Side-chain swaps in a minibinder for a Legionella PAS domain protein

The target is a PAS domain-containing protein from Legionella pneumophila.

Target sequence: MRDPEISLLDHLPGYIGWKDLNRHYVGANKALLELKGFRHVEELAGKTDEELSPWAIEENKLFQQQDFHVINGEKVATVHFNAKTSEVFLLEKCSLTDQNNQVTGLIYHYHIPARLKQVAVIKSL

Starting minibinder, 65 residues: SKHKILVVELVDINNPEIVSTLIIGDDDIDDLSDEEKQALVQEAADYLVAETGREWRILAEYLMN

Folding the sequences together gives this model.
């Protein structure tokens, strides 16, 4: 059922999701669907972070601020560092544009880059 | 209330339209000294610099749940 071009994103490491200008999810790679406990994109599509995780009030406010920055043409990079486990994640967000260079939404990629993973492993030793 | 994350907002010195955030999770974050928090911030910032290759300026630093 997946669009062949979308299925290519399943070969990238990490969690990939994209939203429209109203912050409604449009799509996700397989890893992100599985992380959220979904089997099919239809369970995610049309929903916001606030609808999917209503209990995460402060985190959702941060995501809103980042998403608005991105929709306004800024790039966002976030390092999530867990000091107790030494887990490091990079979250990158970029605007999506149509053929007229008008912003239509945003895409994000949440992953452990090989270089950052290498550094975190060394420090935990 | 008990905080669990330290948030640091940054901007690229040479490209002020490029923004970044450090989200530093520690269940004991409220118990850390200023020096300990600064060390965690520096460690997280080193990852950001390494991944992006950019020079960053801190705009804000605050705790969140």
């Amino acid at each position: 059922m997946r669009d062949p071009e979308i299925s290519l994103l399943d070969h990238l490491p990490g969690y990939i999701g994209w939203k429209d200008l109203n912050r409604h999810y449009v799509g996700a790679n397989k890893a992100l669907l599985e992380l959220k406990g979904f089997r099919h994109v239809e369970e995610l599509a049309g929903k916001t972070d606030e609808e999917l995780s209503p209990w995460a009030i402060e985190e959702n406010k941060l995501f809103q601020q980042q998403d608005f920055h991105v929709i306004n043409g800024e790039k966002v990079a976030t390092v999530h560092f867990n000091a107790k486990t030494s887990e490091v994640f990079l979250l990158e967000k970029c605007s999506l544009t149509d053929q007229n260079n008008q912003v239509t939404g945003l895409i994000y990629h949440y992953h452990i880059p090989a270089r950052l993973k290498q550094v975190a492993v060394i420090k935990s030793l | 209330s008990k905080h669990k994350i330290l948030v640091v907002e940054l901007v690229d010195i040479n490209n002020p339209e490029i923004v970044s955030t450090l989200i530093i999770g520690d269940d004991d974050i409220d118990d850390l000294s200023d020096e300990e928090k600064q060390a965690l911030v520096q460690e997280a910032a080193d990852y950001l610099v390494a991944e992006t290759g950019r020079e960053w300026r801190i705009l804000a630093e605050y705790l969140m749940n």

All structures and binding outcomes here are computed predictions rather than measurements.

Let's talk about T21Y and I23V, both in the binder's second strand. The starting design, our baseline, has no reliable pose on the target, so Thr21 and Ile23 have no assignable contacts. The pair is predicted to hurt binding. The variant's placement is just as uncertain, leaving no contacts to explain the drop.

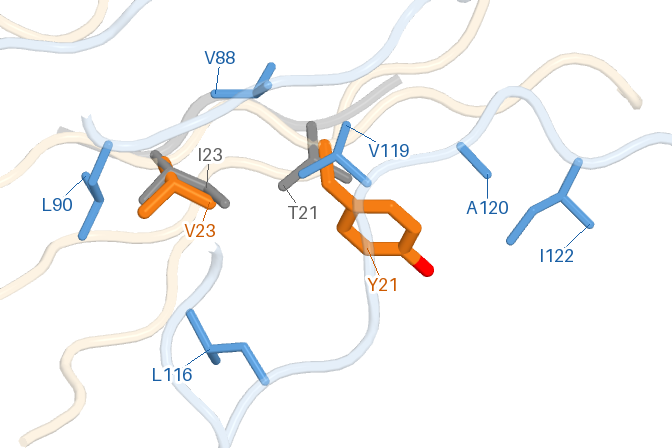
I23V and T21Y near target Val88, Leu90 and Leu116, with the old binder laid onto the new pose; old side chains are gray, new ones orange and target residues blue. Dashes in these pictures mark polar contacts in a single prediction; the text counts only contacts that most of the models share.

The next design puts E17D in a loop and S20K in the second strand, where the old residues' partners are unknown. Predicted affinity decreases relative to the baseline. One swap shortens an acidic side chain and the other adds a long, positive one, but no dependable pose shows which matters.

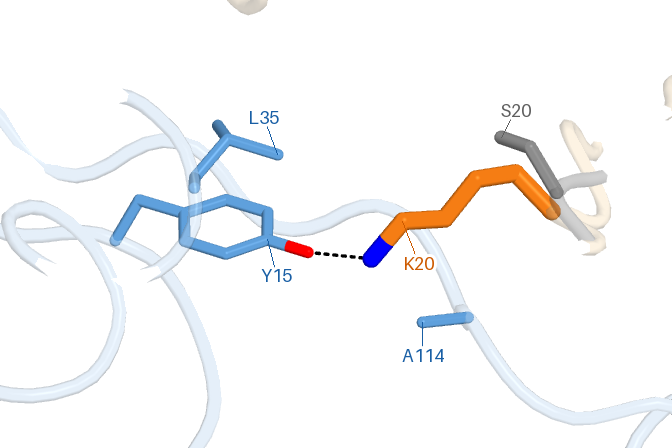
S20K with target Tyr15, Leu35 and Ala114, the old binder laid onto the new pose.

L40Q and L48M replace two leucines in the binder's helix, neither with known target contacts. In the baseline, the pair seems unfavorable to modelled binding. Docking remains unresolved. Trading leucine for polar glutamine could weaken hydrophobic packing, though that is only a guess.

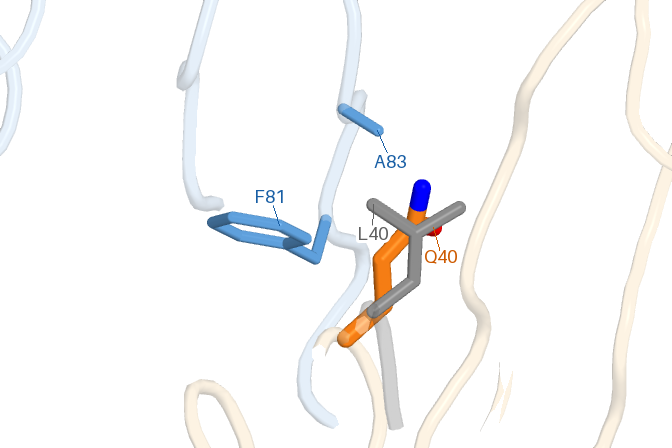
L40Q beside target Phe81 and Ala83.

D28S and E51Q remove negative charges from a loop and the helix, again at positions without established partners. The prediction for this pair is roughly affinity-neutral. The binder still finds no definite placement, and the baseline stays as it is.

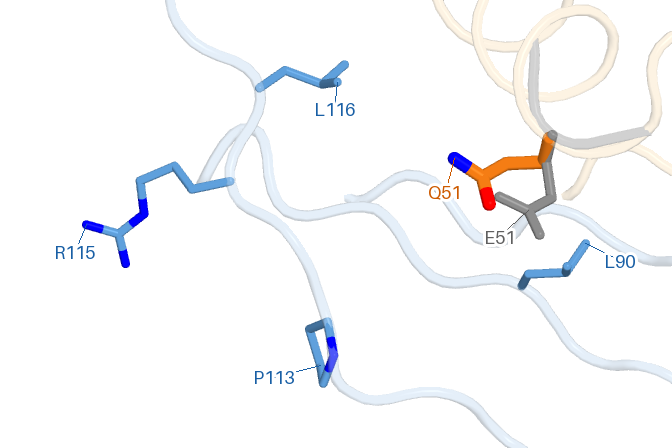
E51Q with target Leu90, Pro113, Arg115 and Leu116.

L22Y and L48K change a strand leucine and a helix leucine whose contacts are undetermined. Given these swaps, the design is expected to fall short of the baseline. Lysine may be a poor substitute for a greasy side chain, but there is no trustworthy pose to confirm this or clear the tyrosine.

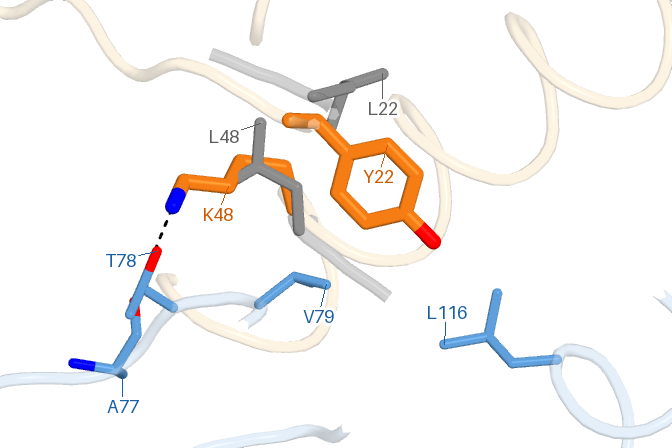
L48K and L22Y near target Ala77, Thr78, Val79 and Leu116, the old binder laid onto the new pose.

V19H sits in the second strand and L32R in a loop, and neither old residue can be placed against the target. Given the pair, the model expects greatly improved binding. A credible pose appears, with binder His19 brushing target Glu74, Lys75, Val76 and Ala77, while binder Arg32 makes no lasting target contact. Histidine may suit this partly charged stretch better than valine, although the swaps are not tested separately. Both join the baseline.

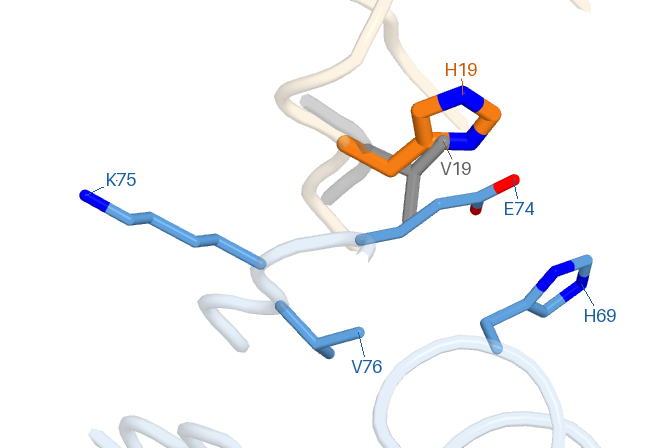
V19H beside target His69, Glu74, Lys75 and Val76.

Let's turn to E43R and I58F. In the helix, binder Glu43 rests on target Phe81 and forms a salt bridge with Lys117. In the third strand, binder Ile58 lies against target Ile122 and Leu125. The swaps are predicted to hurt binding badly. Arg43 keeps the Phe81 contact and hydrogen bonds to target Ser86, but the salt bridge is gone, and Phe58 has no steady hold on the target. Either loss could matter in this pose.

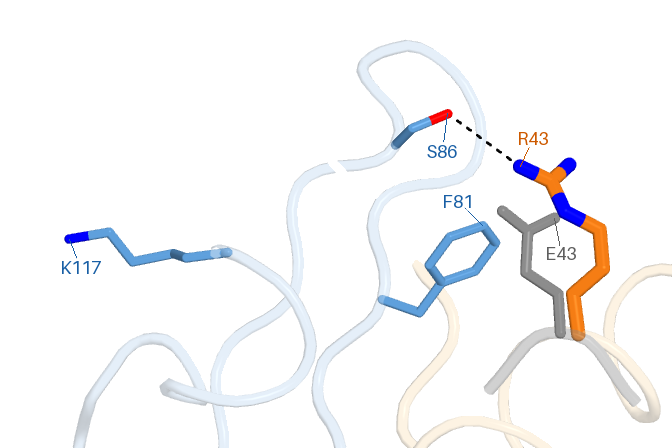
E43R with target Phe81, Ser86 and Lys117.

Another design carries I24K and Q42L. Binder Ile24, in the second strand, leans on target Phe81, while helix residue Gln42 only grazes target Ala120. Computed affinity falls far below the baseline, and the pose becomes unreliable. Putting a charge where a hydrophobic side chain meets Phe81 is a plausible cause, though Leu42 may contribute.

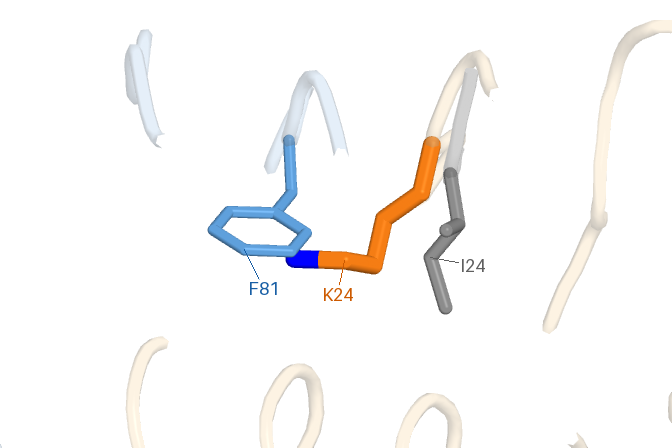
I24K beside target Phe81, the variant laid onto the earlier design's pose.

H19M replaces the histidine that skims target Glu74 through Ala77, and L48S replaces a helix leucine resting on target Val79. Placed in the baseline, they appear strongly unfavorable to predicted binding. The binder loses its defined position. Methionine lacks histidine's hydrogen-bonding ring and serine lacks leucine's nonpolar bulk, so either could be responsible.

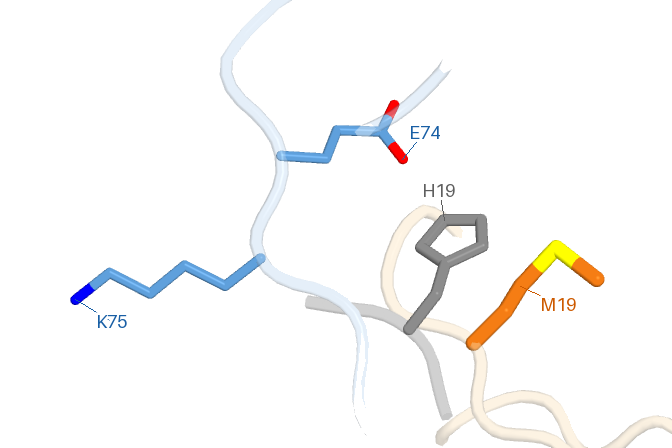
H19M with target Glu74 and Lys75.

E43D and Y47N shorten two side chains one helical turn apart. Binder Glu43 contacts target Phe81 and Lys117, and binder Tyr47 touches both of those plus target Val88. The computed verdict is sharply affinity-reducing, with no convincing pose left. Asparagine probably cannot cover the surface that tyrosine's ring does, and aspartate may not reach the lysine.

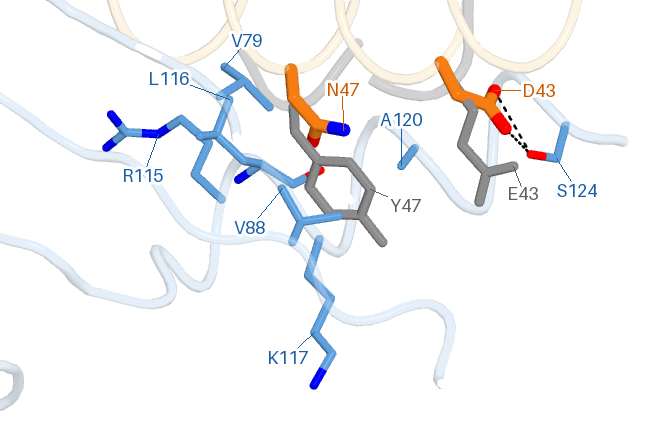
Y47N and E43D with target residues including Val79, Val88 and Lys117.

I24V trims the strand residue lying on target Phe81, while A50L enlarges a helix residue nestled against target Lys117 and Gln118. This design is expected to fall well short of the baseline. The pose shifts, with Val24 still on Phe81 but Leu50 lacking any consistent target contact. Leucine may be too large for alanine's space, although the smaller valine could also weaken packing.

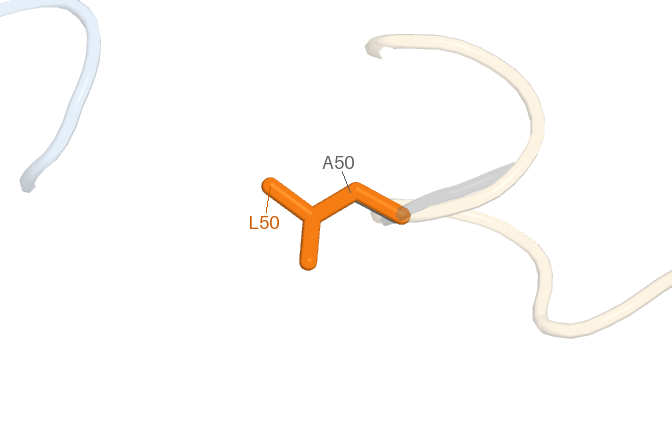
A50L with the old binder laid onto the new pose and no target residue close enough to draw.

I24M and D26T alter the binder's Ile24 contact with target Phe81 and the nearby loop contact between Asp26 and target Ala83. Given these swaps, the model expects much diminished binding. No reliable pose remains. Methionine is hydrophobic but flexible and unbranched, so shape may matter at position 24, unless the loop swap is to blame.

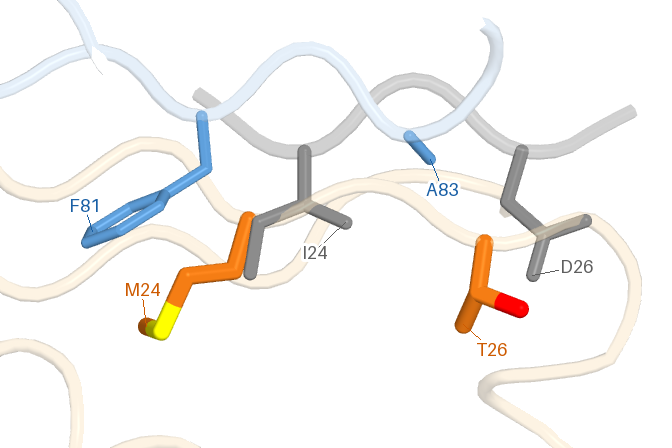
I24M and D26T beside target Phe81 and Ala83.

Now consider I24P and I58L. Binder Ile24 meets target Phe81, and binder Ile58 meets target Ile122 and Leu125. The pair is predicted to hurt binding severely, and the binder's placement becomes uncertain. Proline is the likelier culprit, since it restricts the backbone and lacks the amide hydrogen that strands use for pairing, but its effect is not isolated.

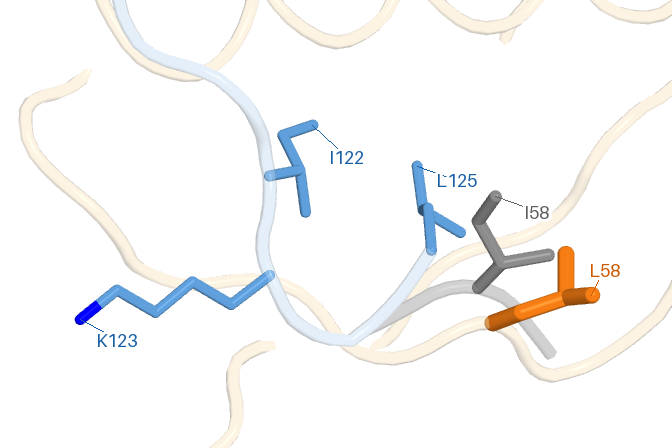
I58L with target Ile122, Lys123 and Leu125.

The next design introduces two lysines, I5K and E17K. Binder Ile5, in the first strand, has no persistent target contact, and loop residue Glu17 just reaches target Glu74. Predicted affinity rises far above the baseline. Lys17 settles against Glu74 and makes a backbone hydrogen bond with target Lys75, while binder His19 gains a hydrogen bond to Glu74. Lys5 lightly touches target Glu59. Replacing like-charge repulsion with attraction at Glu74 is an appealing explanation, though both lysines sit near acids and may share the credit. Both are carried forward.

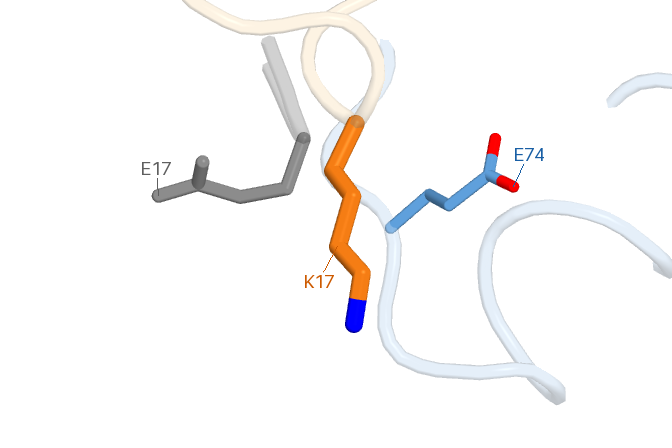
E17K beside target Glu74.

E43R returns, this time with M64I. In this baseline, binder Glu43 touches target Phe81 without a salt bridge, and third-strand Met64 lies along target Glu58 and Glu59. The pair seems largely inconsequential for modelled binding. Arg43 stays on Phe81 and hydrogen bonds to target Ser86, Ile64 keeps methionine's contacts, and binder Lys5 gains a salt bridge with Glu59. The earlier drop with E43R may therefore reflect I58F, or a salt bridge to target Lys117 that is no longer there to lose. Neither swap is kept.

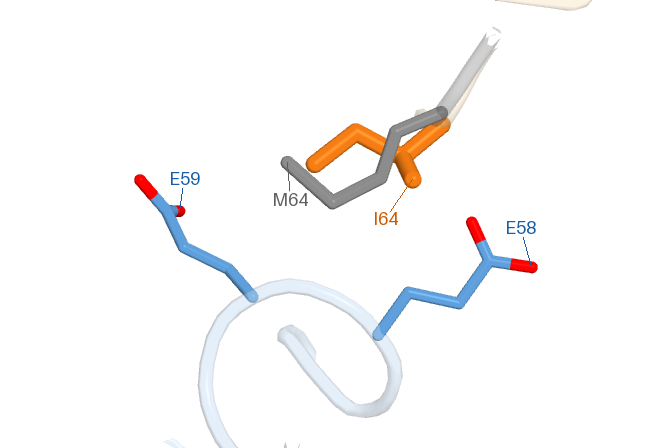
M64I with target Glu58 and Glu59.

G25N and M64N bring in two asparagines. Binder Gly25, in the second strand, makes backbone hydrogen bonds with target Phe81 and Ala83, while Met64 covers target Glu58 and Glu59. The prediction marks this pair as affinity-reducing. Asn25 preserves the backbone bonds, but Asn64 only grazes Glu58, and binder Asn65 loses its backbone hydrogen bond to that residue. This suggests that the shorter, polar side chain at 64 loosens the binder's tail, without ruling out a cost at 25.

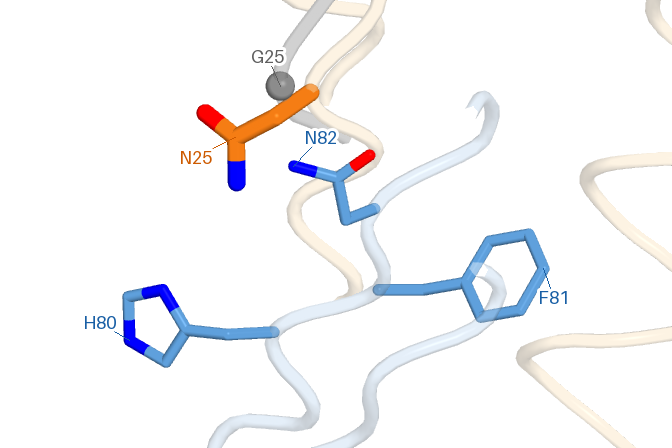
G25N beside target His80, Phe81 and Asn82.

S20G removes a strand side chain in faint contact with target Ala77, and E43I replaces the helix glutamate lying on target Phe81. The design is expected to surpass the baseline in binding. Gly20 still skims Ala77, and Ile43 sits on Phe81. Binder Ala44 and Tyr47 leave that ring, with Tyr47 moving onto target Val79 and Phe89, and binder His19 gains a hydrogen bond to target His69. Isoleucine plausibly suits an aromatic surface better than glutamate, though glycine may assist the rearrangement. Both swaps enter the baseline.

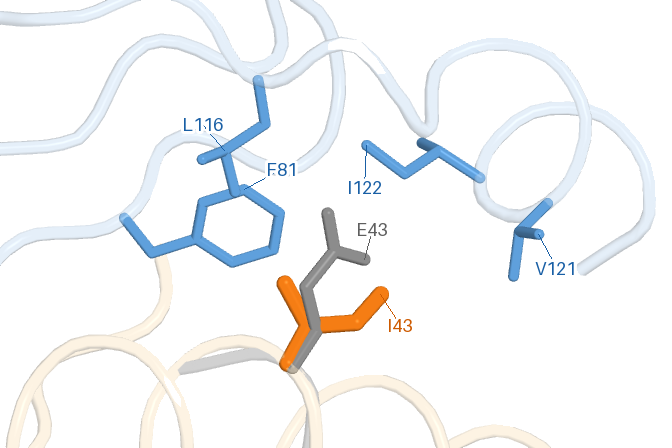
E43I with target Phe81, Leu116, Val121 and Ile122, the old binder laid onto the new pose.

L48Y changes the helix leucine on target Val79, and M64N again changes the methionine on target Glu58 and Glu59. Given the pair, the model expects diminished binding. Tyr48 reaches target Ala77 as well as Val79, but binder Tyr47 slips from target Val79 and Phe89 back to Phe81, and Asn64 retains only Glu58. New contacts from binder Leu40 to target Ala83 and binder Glu51 to target Pro113 apparently do not compensate. Both designs containing M64N lose ground, which casts suspicion on it, though the bulky tyrosine may also displace its neighbor.

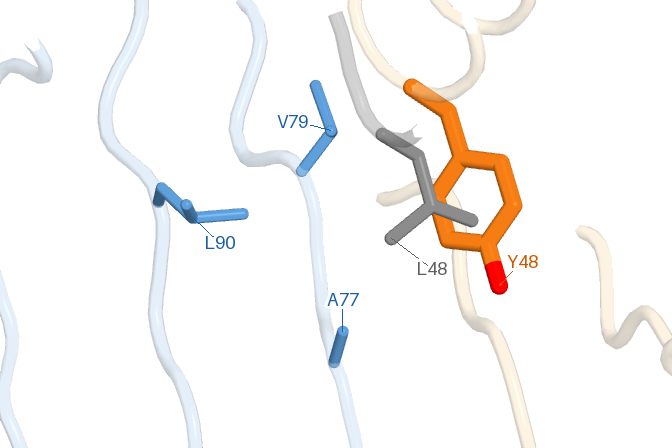
L48Y beside target Ala77, Val79 and Leu90.

Let's look at T21N and T52V. Binder Thr21 hydrogen bonds to target Gln66, rests on Thr78 and pairs its backbone with Ala77 and Val79. Binder Thr52, in the helix, lightly contacts target Ala77 and Leu90. The swaps leave predicted binding about unchanged. Asn21 keeps the backbone pairing and trades the Gln66 bond for one to Thr78. Binder Val52 and Glu51 settle onto Leu90, and His19 onto target Val76. The preserved strand pairing may matter more than these side-chain adjustments, and the baseline stands.

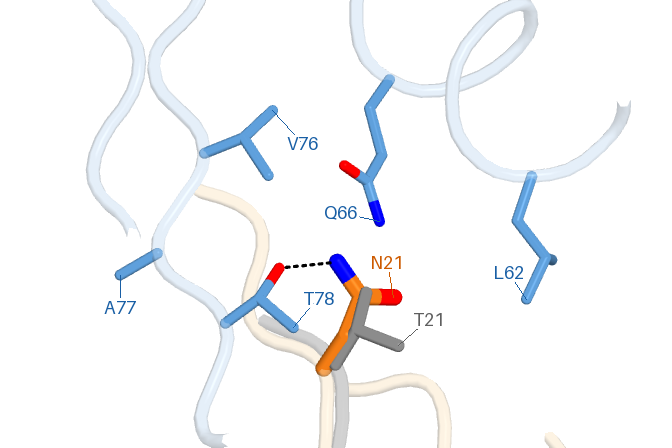
T21N with target Leu62, Gln66, Val76, Ala77 and Thr78.

The best design overall carries I5K, E17K, V19H, S20G, L32R and E43I. It is predicted to bind far better than the start, with a confidently modelled interface.

Final sequence: SKHKKLVVELVDINNPKIHGTLIIGDDDIDDRSDEEKQALVQIAADYLVAETGREWRILAEYLMN

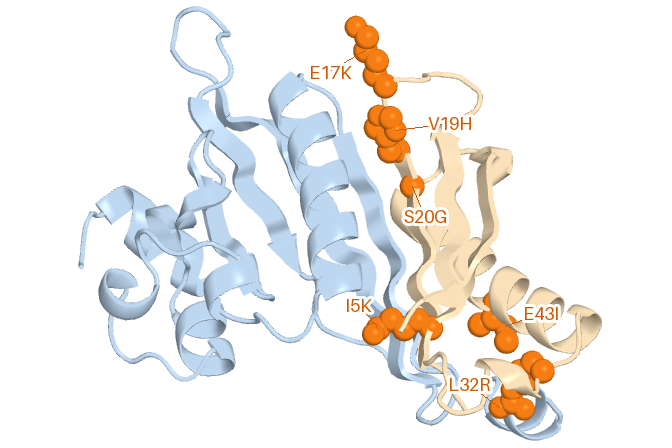
The whole final complex, with the target pale blue, the binder pale orange and side chains that differ from the start as orange spheres.

The predictions favor a binder that pairs a strand with the target's backbone from Lys75 to Ala83. Binder positions 17, 19, 21, 23 and 25 supply those hydrogen bonds. At one end, the favored side chains are positive or polar, with Lys17 against target Glu74 and His19 bonding to target His69 and Glu74. In the middle, a small polar residue suits position 21, where threonine and asparagine both maintain the pairing, and hydrophobic Ile23 lies against target Leu62, Thr78 and His80.

Over target Val79, Phe81, Val88 and Phe89, the predictions favor nonpolar cover from binder Leu22, Ile24, Ile43, Tyr47 and Leu48. Position 43 accepts some variety, but every design that changes Ile24 or Leu48 fares worse, even with a conservative replacement. Near target Glu58 and Glu59, methionine or isoleucine at binder position 64 maintains the packing, and a lysine at 5 may help through its charge.

The changes to avoid, by these predictions, are an acid facing target Glu74, proline in the pairing strand, short polar residues at binder positions 47, 48 or 64, and extra bulk at 50. Every swap is tested alongside another, so each of these single-position preferences remains an inference.